Reading a minibinder against an APOBEC-3C-like enzyme, one candidate at a time

The target is the DNA dC->dU-editing enzyme APOBEC-3C-like, from Hystricomorpha.

Target sequence: TFLCFEVVRQGDNRLRKGFFLNQVGPQRLHAELRFLSWFHDTWLSPYEFYQVTWYVSWSPCIECAEELTTFLANHPNVTLTIYVSRLYYHQLPAYRAGLRALAKEGACVKVMFFHDFLDCWRRFVHNGSDYFEPWDHLYQNSWDYHQILEGILK
Starting binder sequence: MTKRQRFIKKLAFVVNFSDDDNYEEKRDAVIETLKEMLKEIDDDDEDAELIREVIENLEDKDPH

The structures here are computed, and the effect of each sequence change is inferred from a structure prediction model's own score for the interface; nothing was measured.

The first candidate carries the mutations R6K/A12D/E56L/P63N, compared with the starting design. It is far inferior by the score, so the starting design stays the best so far. In helix 1, A12 rests against the target's F2, and D12 makes only slight contact there. In the C-terminal loop, P63 touches the target's W58, whereas N63 turns to the target's N22. A charged aspartate beside the aromatic F2 may be part of the trouble, but four mutations came together.

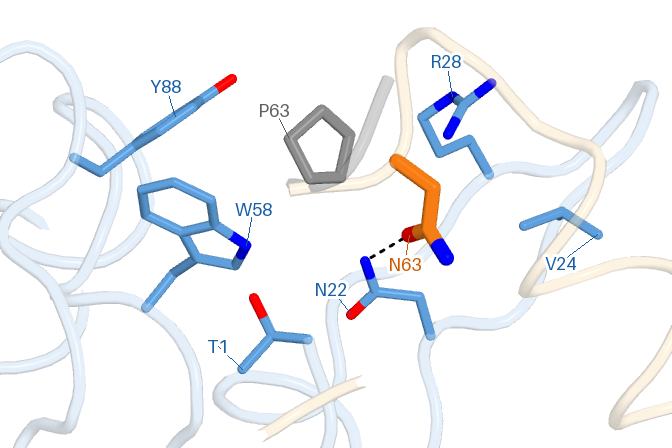
P63N in the binder's C-terminal loop, with the old side chain in gray, the new one in orange and target residues including T1, N22 and W58 in blue. Here and below, any dashes link polar atoms that lie close in one sampled model; the description keeps to bonds found in a majority of the models.

Next comes F17L/E53Y/E56T/P63A, again on the starting design. Predicted binding is greatly reduced, and the candidate is dropped. F17, near the end of helix 1, sits among the target's F2, Y55, V56 and F117, while E53 in helix 3 pairs with the target's R34. The model no longer places this variant reliably, so its new contacts cannot be read. Leucine is smaller than phenylalanine and not aromatic, which may leave the F17 site poorly filled.

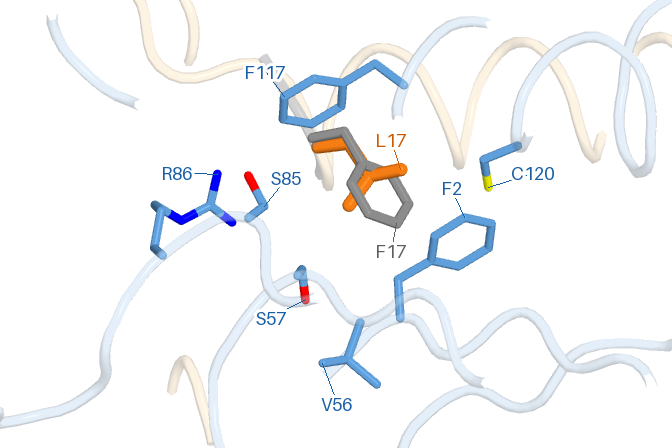
F17L in helix 1, shown with target residues including F2, V56 and F117.

The third candidate is M1F/F17W/D20M/N57W. Its modelled interaction is far weaker than that of the starting design, which remains the best. Here too the binder has no dependable placement. Before the change, D20 in the loop after helix 1 lies against the target's W135, and N57 in helix 3 uses its side chain to hydrogen-bond the backbone of the target's N22. Tryptophan is larger than phenylalanine and may not fit at position 17, though the other three mutations could matter as much.

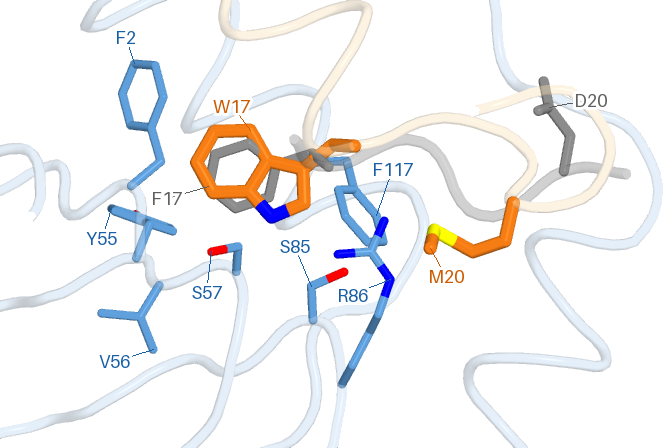
F17W and D20M, shown with target residues including F2, Y55, R86 and F117.

Now V14Y/H64K is tried on the starting design. Predicted binding is improved, and this becomes the best design so far. V14, in helix 1, has no steady contact with the target; Y14 lies against the target's W121, F132, E133 and W135, and its side chain hydrogen-bonds the backbone of E133. At the C-terminus, H64 hydrogen-bonds the target's H30, while K64 bonds to T1 and N22 and forms a salt bridge with E32. New aromatic contact and a new charge pair both plausibly help, and the result cannot be divided between them.

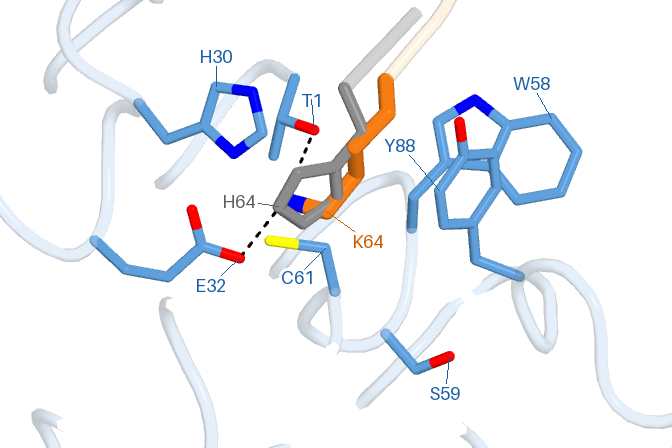
H64K at the binder's C-terminus, shown with target residues including T1, H30, E32 and Y88.

On that design, K9L/S18G is tested. The score hardly moves, so the best design so far is kept. K9, in helix 1, touches the target's F19; L9 touches F19 and F2. G18, in the loop after the helix, keeps its backbone hydrogen bond to the target's R86 but loses the side-chain contact with W135. F17 also loses its backbone hydrogen bonds to S85 and R86, which may offset the greasier contact at position 9.

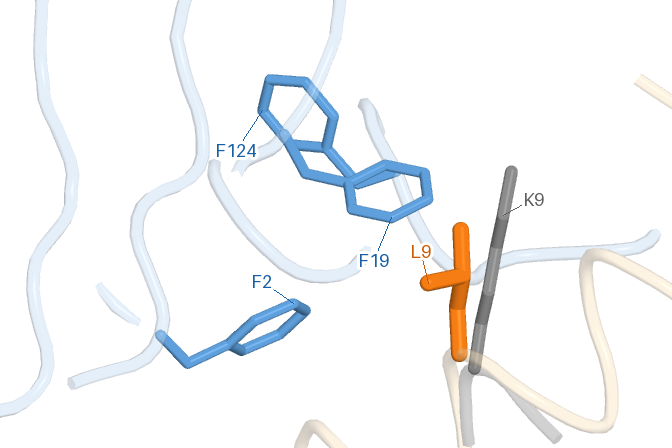
K9L in helix 1, shown with the target's F2, F19 and F124.

The mutations R6E/F13P/Y14N/F17I, all in helix 1, make up the next candidate. It is far inferior by the score and is not carried forward. The model gives it no trustworthy position on the target. F13 had been lying against the target's C120, W121, V125 and F132, next to the patch used by Y14. Proline tends to break a helix when placed in its middle, so F13P may disturb the whole segment, but the other changes are not ruled out.

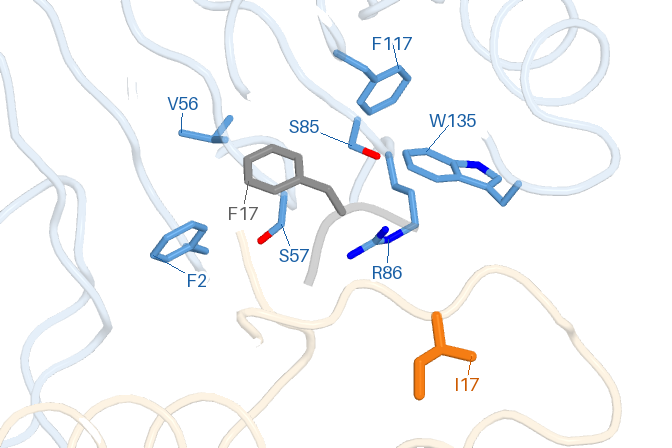
F17I laid onto the earlier design's pose, shown with target residues including F2, V56, F117 and W135.

V54T/E56D/N57V/K64R changes three positions in helix 3 and the last residue. The modelled interaction becomes much weaker, and the best design so far stands. R64 keeps the salt bridge with the target's E32 and even adds contacts with H30 and W58, so position 64 does not obviously explain the drop. V57, however, cannot make the side-chain hydrogen bond that N57 made to the backbone of N22, and T54 has less contact with L21. The lost hydrogen bond is one likely contributor.

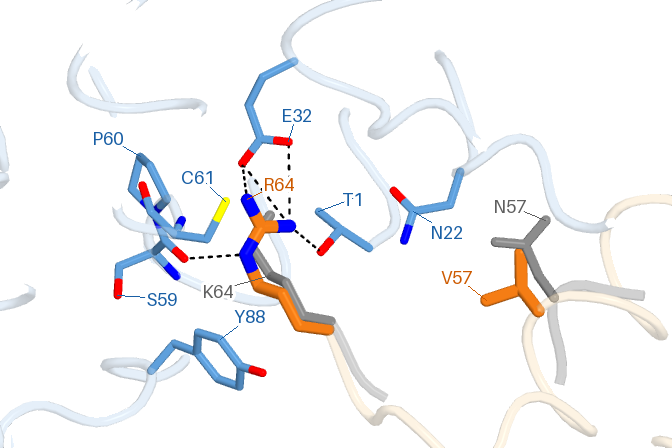
K64R and N57V, shown with target residues including T1, N22, E32 and Y88.

N16M/S18G follows. This candidate is superior by the score and becomes the best design so far. N16, in helix 1, touches the target's F2; M16 touches F2 and L21, and its backbone keeps a hydrogen bond to R86. G18 loses contact with W135, but the neighboring D19 now reaches that residue, and D20 forms a salt bridge with R86. The longer, nonpolar methionine suits the hydrophobic F2 and L21, although the share due to S18G is not isolated.

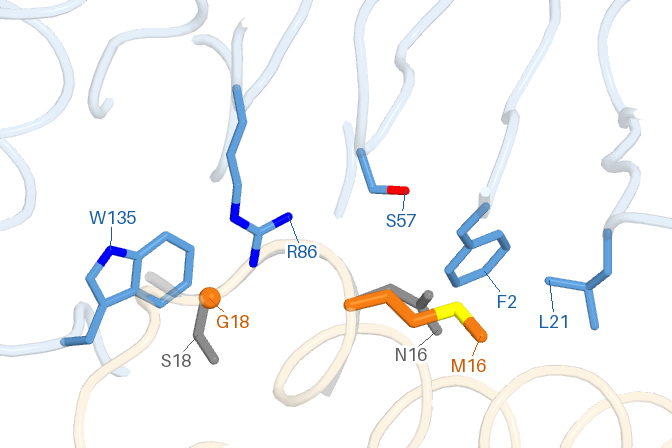
N16M and S18G, shown with the target's F2, L21, S57, R86 and W135.

The mutations R6Q/K9L/D43P/P63R are then added. Predicted binding is improved again, and the new sequence is carried forward. Q6 hydrogen-bonds the target's H126, which R6 had only touched. L9 keeps the contacts of K9 with F19 and V125, and R63 adds contact with W58 despite sitting near R86, which has the same charge. Position 43, in a loop, has no steady target contact before or after. A nonpolar side chain at position 9 fits its hydrophobic neighbors, but the gain belongs to the set.

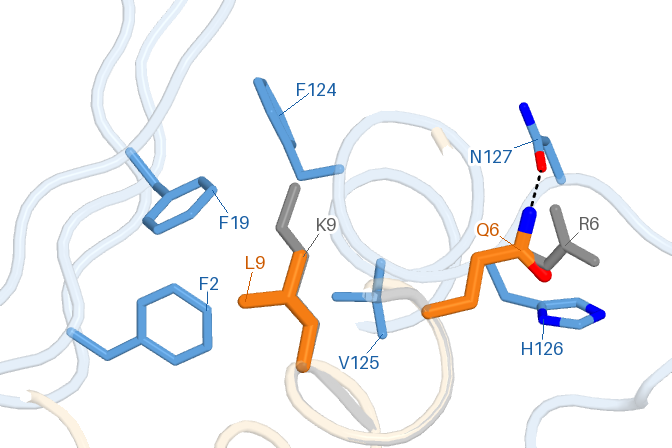
K9L and R6Q in helix 1, shown with target residues including F19, V125 and H126.

With L9M/V54I, predicted binding is essentially unchanged, and the best design so far is retained. M9 still touches the target's F19 and V125 and adds F2, while I54, in helix 3, has less contact with L21. One nonpolar side chain replaces another at each site, which may be why so little changes.

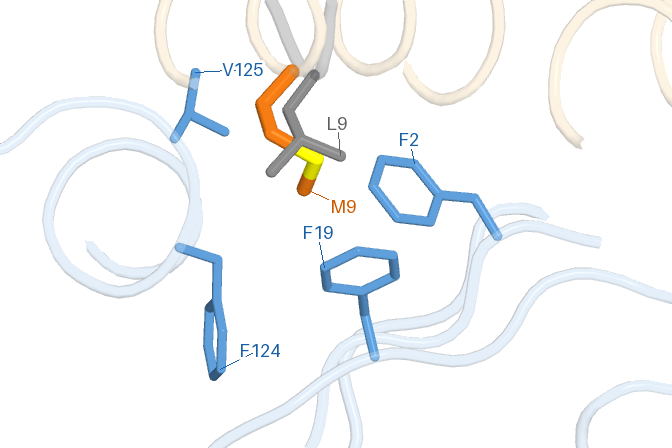
L9M in helix 1, shown with the target's F2, F19, F124 and V125.

Consider L9F/K10E/L50E/D60G. The outcome is a large loss by the score, and the candidate is set aside. F9 keeps its neighbors and gains F2, so the contacts there offer no explanation. K10, in helix 1, had formed a salt bridge with the target's D130; E10 puts a second negative charge near it. Repulsion there is a plausible cause, alongside the weakened contact of E50 with F19 and the loss of the salt bridge between D60 and R28.

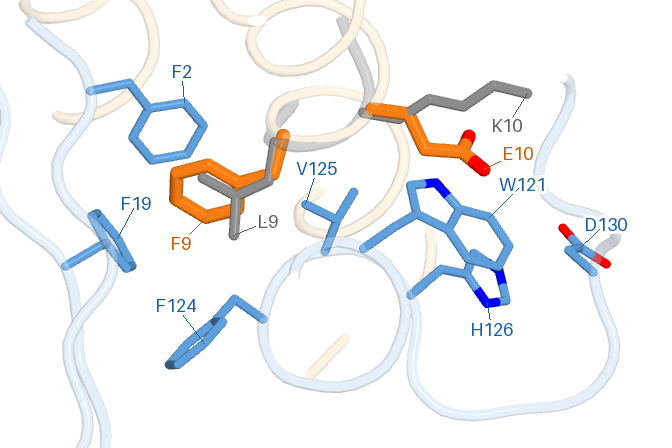
L9F and K10E in helix 1, shown with target residues including F19, W121, V125 and D130.

L9A/E53D/D60L/R63Q is also far inferior by the score, and the best design so far does not change. A9 still touches the target's F19 and V125, and Q63 keeps its contacts with W58. D53 no longer holds its salt bridge with R34, and L60, in the C-terminal loop, trades a salt bridge with R28 for contact with V24. Losing charge pairs may weaken the modelled fit, but no single change can be blamed.

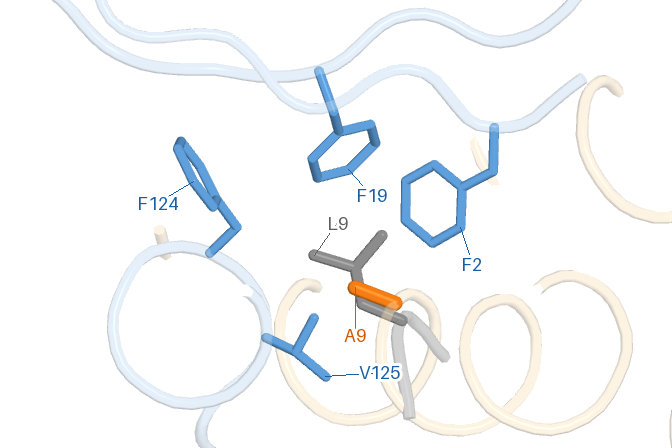
L9A in helix 1, shown with the target's F2, F19, F124 and V125.

The candidate L9D/F17Y/L50I/E53G sees its predicted binding greatly reduced, and it is rejected. D9 loses F19 and hydrogen-bonds the target's H126 instead, and G53 gives up the salt bridge with R34. Y17 keeps every contact of F17 and adds side-chain hydrogen bonds to the backbone of F2 and Y55. Placing a charge at a site lined by F19 and V125 is a reasonable suspect.

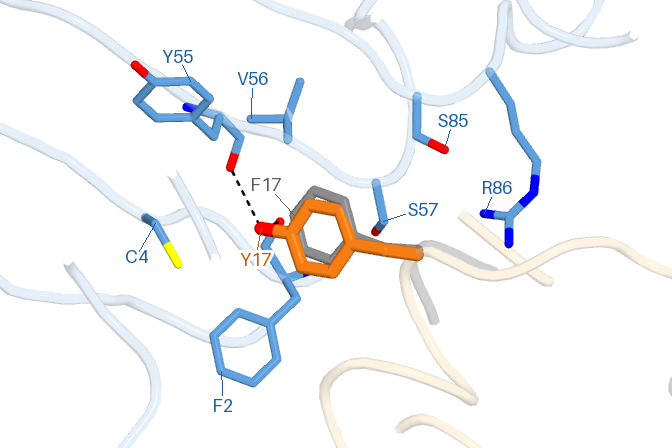
F17Y at the end of helix 1, shown with target residues including F2, Y55, V56 and S85.

K10R/F17Y tests the same tyrosine in different company. The score stays about level, so the best design so far is kept. R10 preserves both the contact with the target's W121 and the salt bridge with D130, as expected when one positive side chain replaces another. Y17 makes the same added hydrogen bonds as before, yet they bring no visible gain. Tyrosine therefore appears tolerable at position 17.

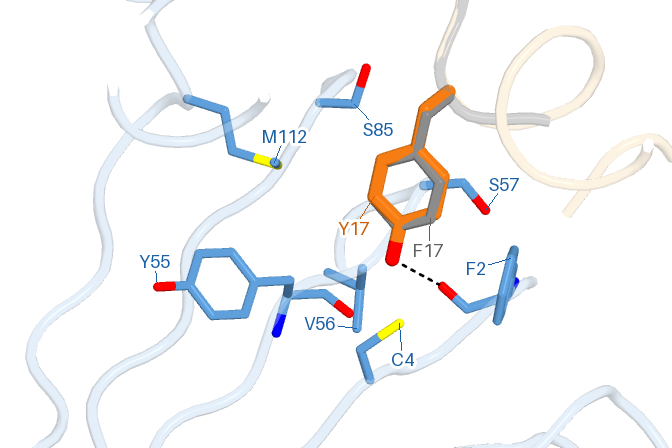
F17Y paired with K10R, shown with target residues including F2, Y55, V56 and M112.

L9M/E53M leaves predicted binding about where it was, and neither mutation is carried forward. M9 again touches F2, F19 and V125. M53 gives up the salt bridge with the target's R34 but keeps its contact with L21. Nonpolar contact may compensate for the missing charge pair.

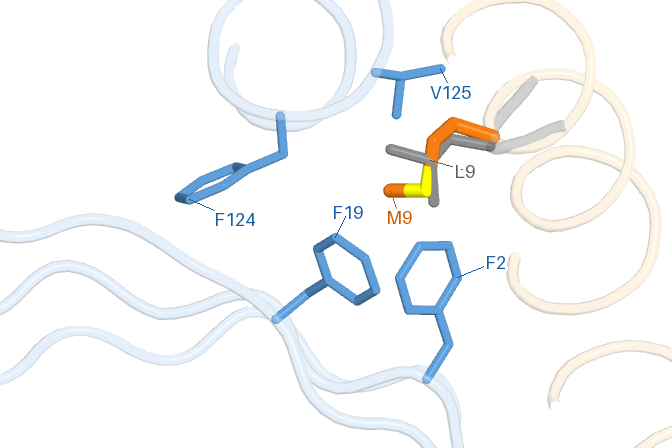
L9M paired with E53M, shown with the target's F2, F19, F124 and V125.

L9I/A12M/L50Q/R63H is compared with the same best design. The modelled interaction is much weaker, and the candidate is discarded. I9 swaps the target's V125 for F124, M12 adds L21 to F2, and Q50 still touches F19. H63 loses both the backbone hydrogen bond to W58 and the contact with it. That loss may contribute, but the contacts do not settle the matter.

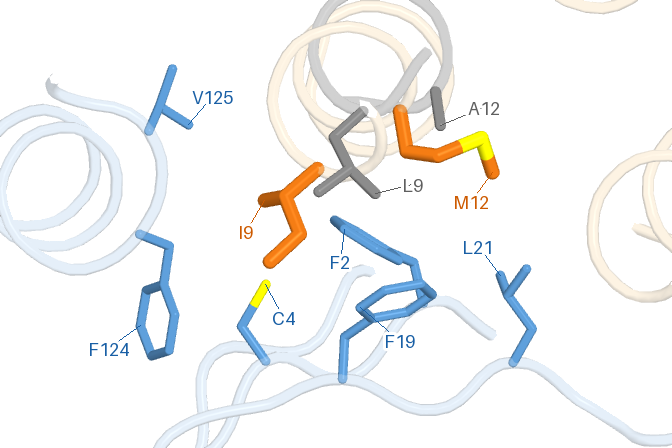
L9I and A12M in helix 1, shown with target residues including F2, F19, L21 and V125.

The best design overall is therefore the one that gained R6Q/K9L/D43P/P63R, on top of V14Y/H64K and N16M/S18G. Its predicted binding is far better than that of the starting design.

Final binder sequence: MTKRQQFILKLAFYVMFGDDDNYEEKRDAVIETLKEMLKEIDPDDEDAELIREVIENLEDKDRK

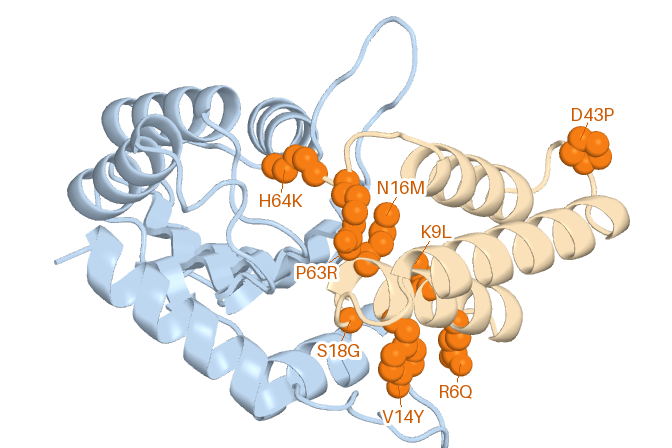
The whole final complex, with the target in pale blue, the binder in pale orange and the side chains that differ from the start as orange spheres.

What the predictions favor is a helix 1 with a largely nonpolar, partly aromatic face. Position 17 calls for a large aromatic ring: phenylalanine and tyrosine both serve, while leucine, isoleucine and tryptophan appear only in candidates that lost their placement. F13 and Y14 cover the target's W121 and F132, and M16 reaches F2 and L21. Position 9 accepts leucine or methionine; aspartate looks risky there, though it was never tested alone. Position 10 should stay positive, facing D130.

Elsewhere, the model favors a positive residue at position 64 near E32; lysine is in the best design, and arginine keeps the same salt bridge but was tested only among other changes. N57 is worth keeping for its hydrogen bond to N22, and D60 for its salt bridge with R28, since every set that altered either one scored far worse. Position 53 is more flexible, as methionine replaces glutamate without a predicted cost. The changes to avoid are a proline within helix 1, a negative charge at position 10, and polar or charged replacements at nonpolar contacts. These cautions come from grouped mutations, so each is a good candidate for testing alone.